Reshaping a nanobody against a helix-hairpin-helix protein

The target was a helix-hairpin-helix DNA-binding motif class 1 domain-containing protein from a marine sediment metagenome, possibly a single domain of it: MIGFIKGKLAIKSTEYVLVDVNGVGYQIFISLKTLLSLPKVGNEIIFYTYTYLRDDSLRLYGFLNKEDKKMFENLLQISGIGPKVALAVHSVFNSNEFKEAILNQDVDLIRTIPGVGKKTALRLILELREKLELPELEKITKVEIPDKVLVIMKEAKQALRNLGFKPSEINESLEGFPTEGEQVITIEKFIRYALKNLRGY

The starting nanobody had this sequence: EVQLLESGGGLVQPGGSLRLSCAASGRIPIIYFMAWFRQAPGKERELVSEITLLGSTNYADSVKGRFTISRDNSKNTLYLQMNSLKPEDTAVYYCNAYARVGGEADLYWGQGTLVTVSS

The predicted pose of the binder on its target:
């Protein structure tokens, strides 16, 4: 599927843009928040795109960064969440605000999103909590961390969640863990490092 | 319908300060975010600052440290405190809101207020 589009911003509208790539105009659907952040028409731009295929229609949904695209993908996997609602989430919250609302299980706040009722808000919380942990692994892979280390980090984060720590606390506690020059990296080293940085534990 | 009305624009000397206000009128159940945009003569409209429902803020690099956005959710009012004003800050400043009035959310724009920074 199409992962990104890089080209010149040719047209802006309230629902989509056209990006000109060597004479081919790609229609990319965007959130209202993204529309407001776009540069002038004629400027170079890159969109991280999601290819949405339904029956006999194809749409590209576009985001200015990978984190927002990943959130959109996660939302679409949830029963009752379509592209319109998934874009509305992006327009209502920044990524950190939405992650915190999910992790804090703030049903009343999540229900404020257009198209989200109580049942859908509870489903969002239940299904998104684990998926919100995965973006931290993707950030680490940008630093070329070996696959073995990534598996250990995932296991360490799961163990810390089982101890009752919040995902945001866990992610902060592991920032700056030294992965260079270590020949032996173990789950115990990750957990010991994280607990040293966490309050009251 | 939602109407956004800006005020507080005017003429000010370089280094001076102004406080812009944007009052939202009408029955507005939820305003998700509010923002200030500006359009200088001969230029496209650009984002100056935005503030979310929960109070998270973002600023254009050109105004960081000089401008402060805030909102009063009880009054549906947006503010922009502009300090250390420069001639390049001269523009029409527009209030923008993403709000839900009924079942649908949409963008709303004010008419704009002129800020002139000149000696």
């Amino acid at each position: 599927m199409i992962g990104f589009i890089k080209g010149k911003l040719a047209i802006k509208s309230t629902e989509y843009v056209l990006v000109d790539v060597n004479g081919v105009g790609y229609q990319i659907f965007i959130s209202l928040k993204t529309l407001l952040s776009l540069p002038k028409v004629g400027n170079e731009i890159i969109f991280y795109t999601y290819t949405y295929l339904r029956d006999d229609s194809l749409r590209l949904y576009g985001f200015l960064n990978k984190e927002d695209k990943k959130m959109f993908e996660n939302l679409l996997q949830i029963s009752g969440i379509g592209p319109k609602v998934a874009l509305a989430v992006h327009s209502v919250f920044n990524s950190n605000e939405f992650k915190e609302a999910i992790l804090n299980q703030d049903v009343d706040l999540i229900r404020t999103i257009p198209g989200v009722g109580k049942k859908t808000a509870l489903r969002l919380i239940l299904e998104l909590r684990e998926k919100l942990e995965l973006p931290e692994l993707e950030k680490i892979t940008k630093v070329e961390i070996p696959d073995k280390v990534l598996v250990i980090m995932k296991e360490a984060k799961q163990a810390l969640r089982n101890l009752g720590f919040k995902p945001s606390e866990i992610n902060e506690s592991l920032e700056g863990f030294p992965t260079e020059g270590e020949q032996v990296i173990t789950i115990e080293k990750f957990i010991r490092y994280a607990l040293k940085n966490l309050r009251g534990y | 319908e939602v109407q956004l009305l800006e005020s507080g624009g005017g003429l000010v000397q370089p280094g001076g300060s102004l406080r812009l206000s944007c009052a939202a009128s009408g029955r507005i159940p939820i305003i998700y975010f509010m923002a200030w945009f500006r359009q200088a003569p001969g230029k496209e409209r650009e984002l100056v600052s935005e503030i979310t429902l929960l109070g998270s803020t973002n600023y254009a690099d050109s105004v960081k440290g000089r401008f402060t956005i805030s909102r009063d959710n009880s009054k549906n009012t947006l503010y922009l405190q502009m300090n250390s004003l420069k001639p390049e800050d001269t523009a029409v400043y527009y209030c923008n809101a993403y709000a839900r009035v009924g079942g649908e959310a949409d963008l709303y724009w004010g008419q704009g207020t002129l800020v002139t920074v000149s000696s």

The site was a mostly helical surface of the target. Leu32, Lys33, Leu36 and Lys40 formed one part, the stretch from Ala88 to Glu100 another, and Leu109 with Thr112 to Pro114 a third. Residues are numbered sequentially along each chain, with no antibody numbering scheme.

In the starting complex, the binder's CDR1 laid Ile30 and Tyr32 against the target's Thr112, while CDR2 offered hydrogen bonds from Thr52 and Ser56 to its Glu97. The binder's Phe33, Phe37, Leu107 and Trp109 gathered around the target's Leu36.

Every structure and effect here was computed, judged by how a predicted interface scored, and none was confirmed by experiment. Each round mutated the best design so far, called the reference, and was compared with it.

Round one tried T52R in CDR2, and predicted binding was essentially unchanged. The threonine had touched the target's Glu97 and hydrogen bonded to it. Arginine can pair with a glutamate, but here it made no such pair and sat near the target's Lys33, another positive charge. The contacts did not explain why this cost so little. The starting design remained the reference.

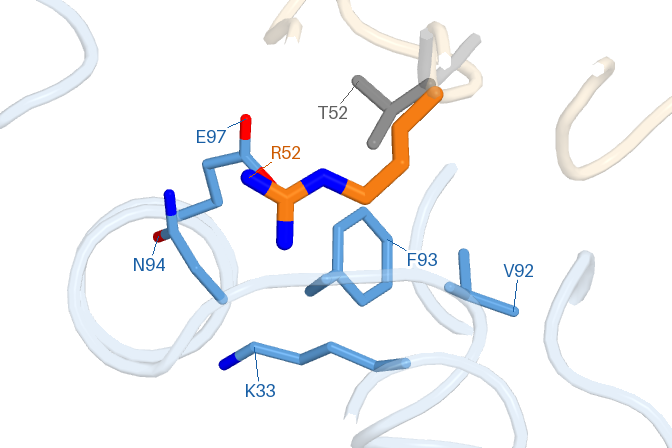
T52R with the old binder laid onto the new pose, showing the old side chain in gray, the new one in orange, and target residues including Lys33 and Glu97 in blue. The close-ups each come from a single predicted structure, whose polar contacts are dashed; the text follows the consensus of the predictions, so the two can differ.

Round two combined T52R and L53I in CDR2 with R100N in CDR3, and the set was predicted to improve binding. This time Arg52, though still near the target's Lys33, formed a salt bridge with Glu97, touched Phe93 and hydrogen bonded to the backbone of Ser91 and Val92. Leu53 had only grazed the target's Leu109, whereas isoleucine settled against both Leu109 and Phe93. Arg100 had brushed the target from Thr112 to Gly115, and asparagine made no lasting contact.

Since T52R alone had been neutral, the gain apparently needed at least one of its companions, but no single mutation could take the credit. All three went into the new reference.

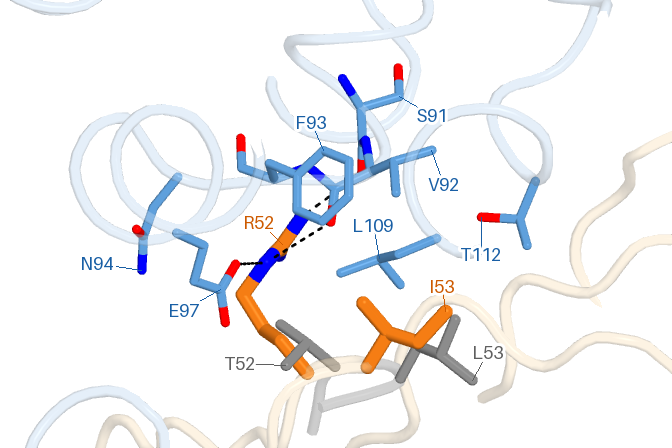
T52R and L53I, with target residues including Ser91, Val92, Phe93, Glu97 and Leu109.

Next came S56H in CDR2, which scored about level with the reference and was not kept. Histidine still lay against the target's Glu97 but lacked the serine's hydrogen bond, and the binder's Arg52 lost touch with Phe93. That bond seemed dispensable, perhaps because Arg52 also engaged the glutamate.

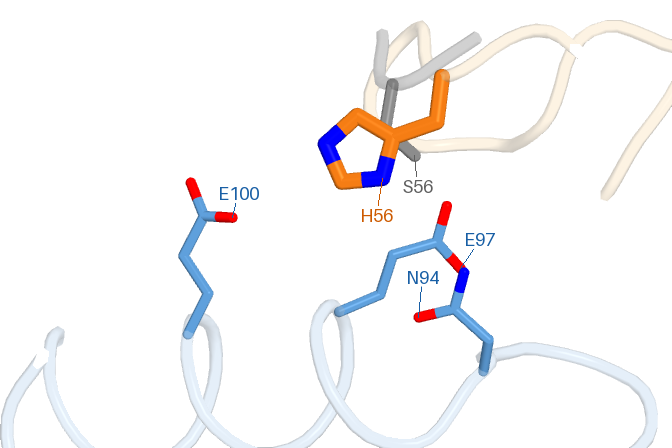
S56H beside the target's Asn94, Glu97 and Glu100.

In round four, A105K in CDR3 was predicted to diminish binding sharply. The alanine had rested on the target's Pro114, and with lysine the complex could no longer be placed reliably. A charged side chain probably suited this nonpolar spot poorly, since it would have to shed water without an obvious partner.

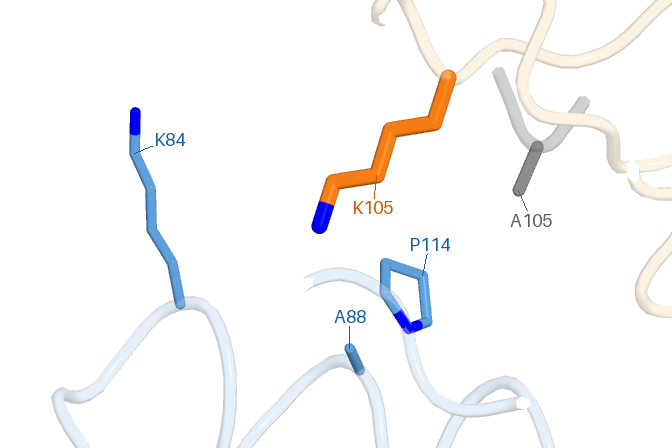
A105K with the target's Lys84, Ala88 and Pro114.

I53K, in round five, was inferior by the score. The CDR2 isoleucine had sat against the target's Phe93 and Leu109, and the lysine variant had no dependable binding arrangement. Those two hydrophobic residues offer nothing to balance a charge, which may explain the loss.

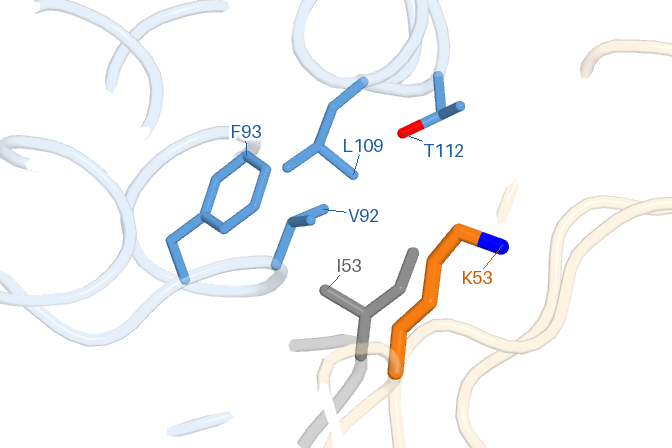
I53K near the target's Val92, Phe93, Leu109 and Thr112.

Round six made R52I, and it was predicted to impair binding severely. Isoleucine could supply neither the arginine's salt bridge to the target's Glu97 nor its hydrogen bonds to the target backbone, and the modelled complex became uncertain. Threonine and arginine had both been workable here, so the position seemed to call for a hydrogen bond donor.

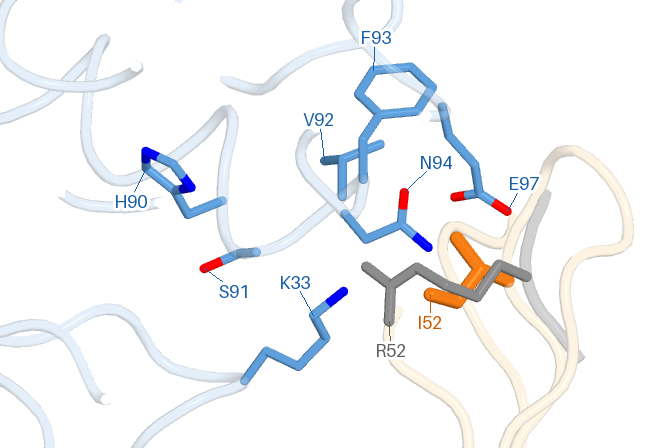
R52I among target residues including Lys33, Ser91, Val92 and Glu97.

Round seven joined I30F and Y32F in CDR1 with I53L in CDR2, and the result was far inferior by the score. Ile30 had leaned on the target's Thr112, Tyr32 had hydrogen bonded to that residue's backbone, and Ile53 had met Phe93 and Leu109. The variant added bulk, removed a hydroxyl and restored the original leucine. No trustworthy complex emerged, and the blame could not be divided.

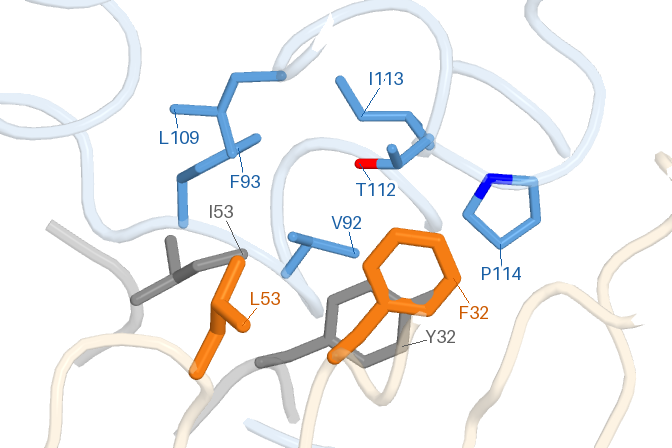
Y32F and I53L, with target residues including Phe93, Leu109, Thr112 and Pro114.

Y32M and F33S in CDR1 came together with L54Y in CDR2 in round eight, and they were predicted to diminish binding greatly. Two aromatic rings were removed, one from the target's Val92, Thr112 and Pro114 and one from its Leu36. A larger ring replaced the leucine that had fitted against Phe93, Glu97 and Leu109. The binder's placement was left in doubt, and any of the three could have been responsible.

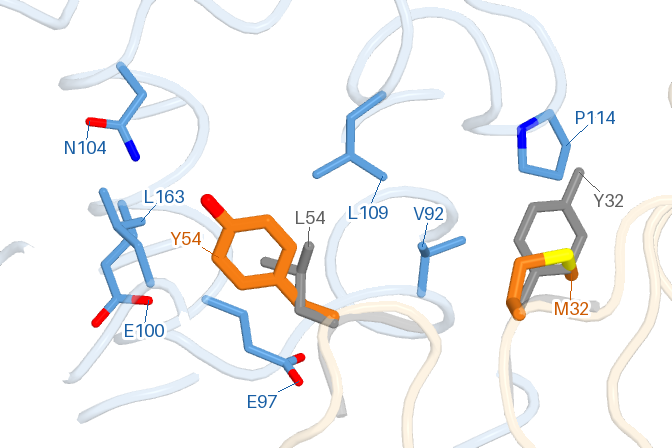
Y32M and L54Y laid onto the earlier design's pose, with target residues including Val92, Glu97, Leu109 and Pro114.

Round nine tested I30E, L54G and S56Y, a combination predicted to impair binding heavily. It put a charge where the binder had touched the target's Thr112, removed the leucine side chain from Phe93 and Leu109, and set a bulky ring in place of the serine beside Glu97. Each was a plausible liability, but the structure was too uncertain to say more.

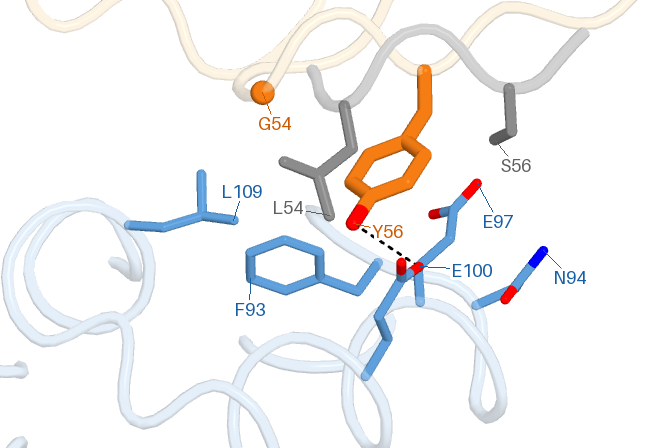
S56Y and L54G, with target residues including Phe93, Glu97 and Leu109.

Round ten took Y32F alone, and it was predicted to diminish binding. Phenylalanine kept the tyrosine's contacts with the target's Val92, Thr112 and Pro114, but lost the hydrogen bond to the Thr112 backbone. The two residues differ only by a hydroxyl, so this was good evidence that the bond contributed. The drop was smaller than in round seven, suggesting that the other mutations there had added to the harm.

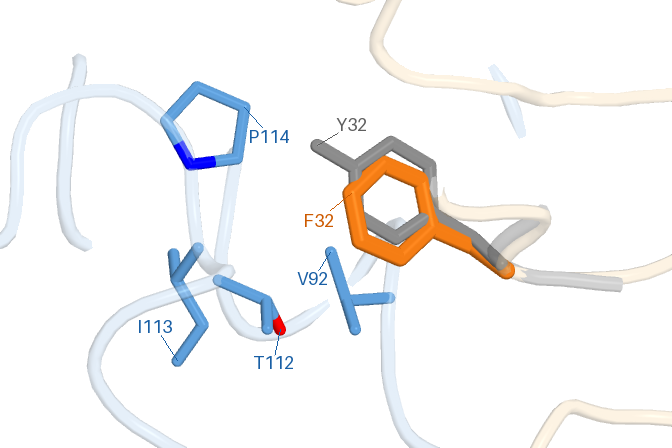
Y32F against the target's Val92, Thr112, Ile113 and Pro114.

Y32A followed and proved far inferior by the score. Alanine removed the ring as well as the hydroxyl, and no reliable complex was found. Set beside phenylalanine, this suggested that the ring's packing against the target mattered in its own right.

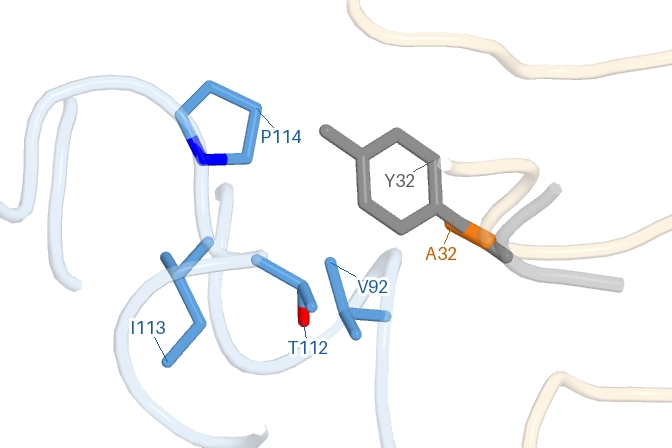
Y32A facing the target's Val92, Thr112, Ile113 and Pro114.

In round twelve, Y32H was predicted to impair binding. Histidine preserved the hydrogen bond to the target's Thr112 backbone and the contacts with Val92 and Thr112, but no longer touched Pro114. The binder's Arg52 also lost its Glu97 salt bridge and its Phe93 contact. A hydrogen bond alone was apparently not enough, and the shorter side chain may have shifted how the neighboring loop sat.

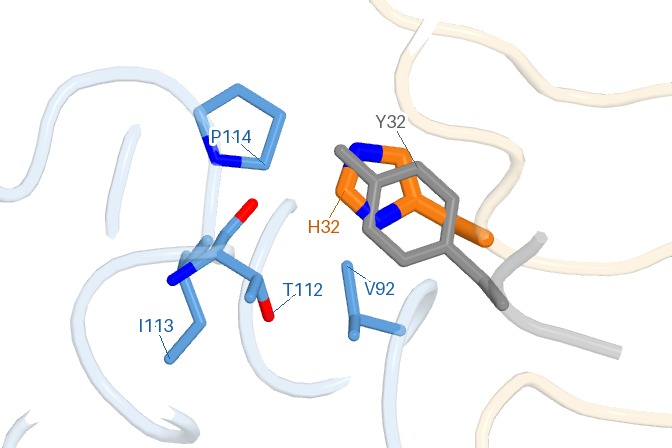
Y32H with the target's Val92, Thr112, Ile113 and Pro114.

Round thirteen introduced I30V, R52E and Y98E, one in each CDR, and predicted binding fell steeply. Valine trimmed the side chain that had met the target's Thr112. One glutamate replaced the salt bridge partner of Glu97, inviting repulsion, and the other replaced a CDR3 ring that had rested on the target's Leu32 and Ser91. The charges were the likelier culprits, though the prediction gave no firm geometry and none of the three was tested alone.

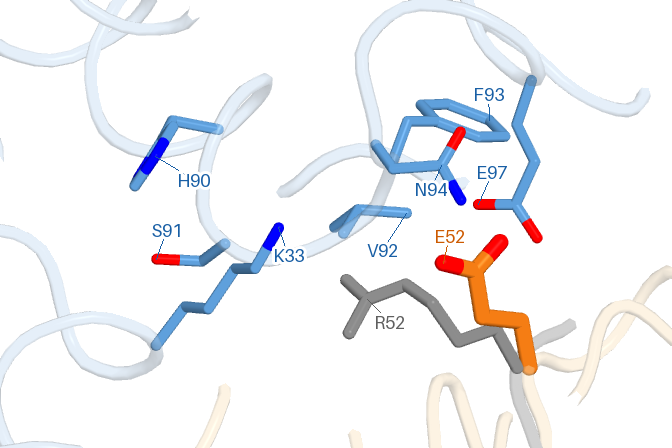
R52E laid onto the earlier design's pose, with target residues including Lys33, Val92 and Glu97.

Y32R, in round fourteen, was predicted to diminish binding drastically. Arginine can donate hydrogen bonds, but it is flexible and charged, and the tyrosine had occupied a largely nonpolar patch between the target's Val92 and Pro114. That mismatch may be why the variant found no convincing placement.

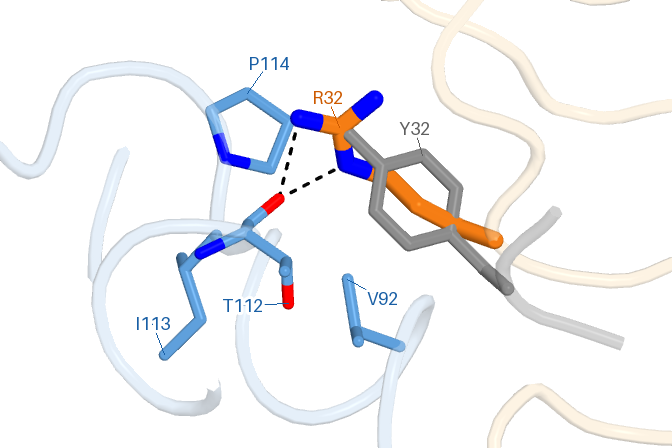
Y32R near the target's Val92, Thr112, Ile113 and Pro114.

Round fifteen tried Y32L, which was inferior by the score. Leucine is hydrophobic, but it has neither a flat ring nor a donor for the target's Thr112 backbone, and its modelled position was unreliable. The substitutions at this position together suggested that tyrosine worked by combining ring, reach and hydroxyl.

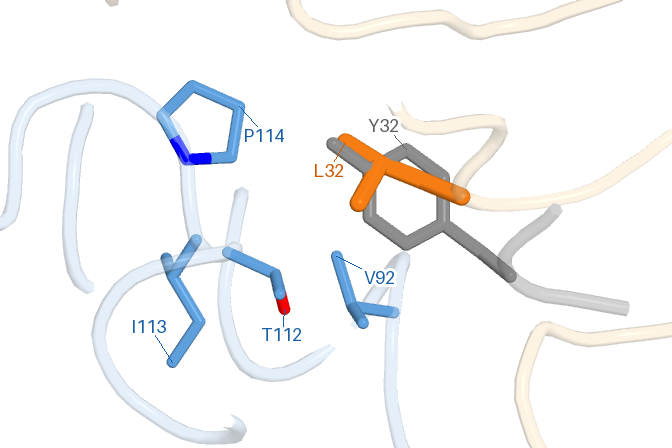
Y32L beside the target's Val92, Thr112, Ile113 and Pro114.

In round sixteen, A105L was predicted to boost binding. Alanine had touched only the target's Pro114, while leucine reached Ala88 and Val92 as well. Given the earlier result with lysine, this patch seemed to reward extra size only when it was nonpolar.

The surroundings adjusted too. The binder's Tyr32 gave up Pro114 but gained another hydrogen bond to Thr112, and its Tyr98 picked up a hydrogen bond to Ser91 and a contact with Val92. Arg52 lost its Ser91 backbone bond and its Phe93 contact. This variant became the reference.

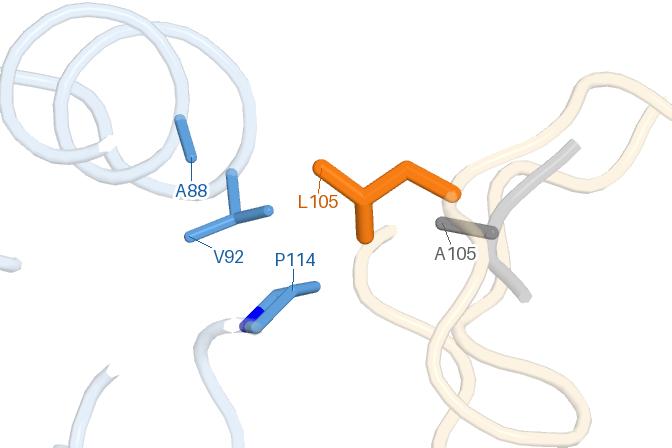
A105L with the target's Ala88, Val92 and Pro114.

Round seventeen made F33G in CDR1, and it was predicted to impair binding. The phenylalanine had rested on the target's Leu36, and glycine held no stable contact. The binder's Leu107 gained a contact with the target's Leu32, but its Tyr98 lost Val92. Removing the side chain probably left a gap and may have loosened the loop, so the mutation was not kept.

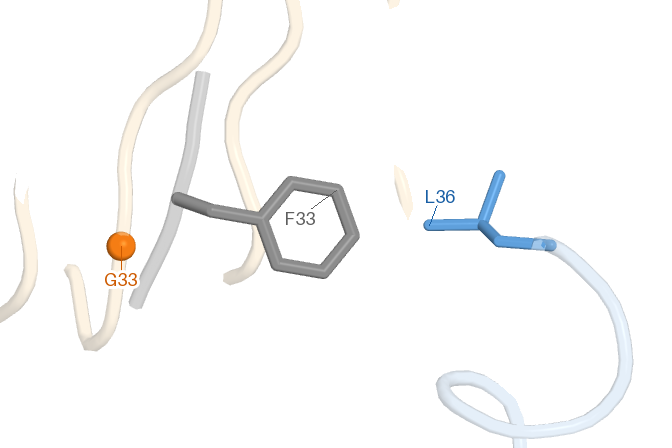
F33G and the target's Leu36.

F33I came in round eighteen and was predicted to boost binding substantially. Isoleucine lay along the target's Lys33 instead of Leu36. The binder's framework residue Phe37 gained a contact with Leu36, its Glu50 formed a salt bridge with Lys33, and its Tyr32 reached Ile113. Ile53 lost Phe93, and Tyr98 lost Val92. A compact branched side chain may have made room for the charge pair while still providing the packing that glycine lacked. This variant became the reference.

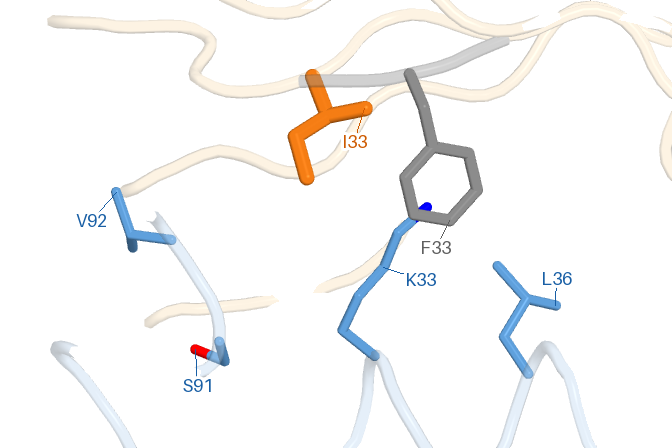
F33I among the target's Lys33, Leu36, Ser91 and Val92.

That design was the best overall. It carried F33I, T52R, L53I, R100N and A105L, was far superior to the start by the score, and had a confidently predicted interface.

Its sequence was: EVQLLESGGGLVQPGGSLRLSCAASGRIPIIYIMAWFRQAPGKERELVSEIRILGSTNYADSVKGRFTISRDNSKNTLYLQMNSLKPEDTAVYYCNAYANVGGELDLYWGQGTLVTVSS

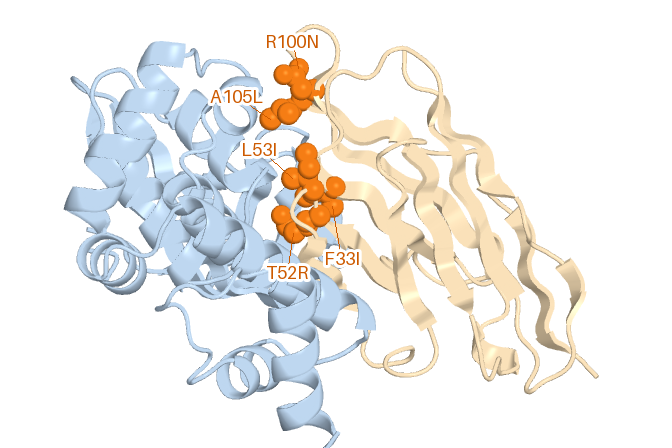
The whole final complex, with the target in pale blue, the binder in pale orange and the side chains that differ from the start as orange spheres.

For this target, the predictions favored a binder with tyrosine at position 32, packing against the target's Val92, Thr112 and Ile113 and hydrogen bonding to Thr112. They favored hydrophobic side chains of moderate size at three other positions: isoleucine at 33 along the target's Lys33, isoleucine at 53 on Leu109, and leucine at 105 over Ala88, Val92 and Pro114. Two salt bridges accompanied this packing, from the binder's Arg52 to Glu97 and from its Glu50 to Lys33, although arginine at 52 brought no gain on its own.

The best model also used the binder's Ile30, Leu54, Tyr98 and Asn100, along with Phe37, Leu107 and Trp109 around the target's Leu36, but their individual worth was not tested. Position 56 tolerated histidine as well as serine. The predictions argued against lysine at 53 or 105, isoleucine at 52, glycine at 33, and every replacement tried for Tyr32.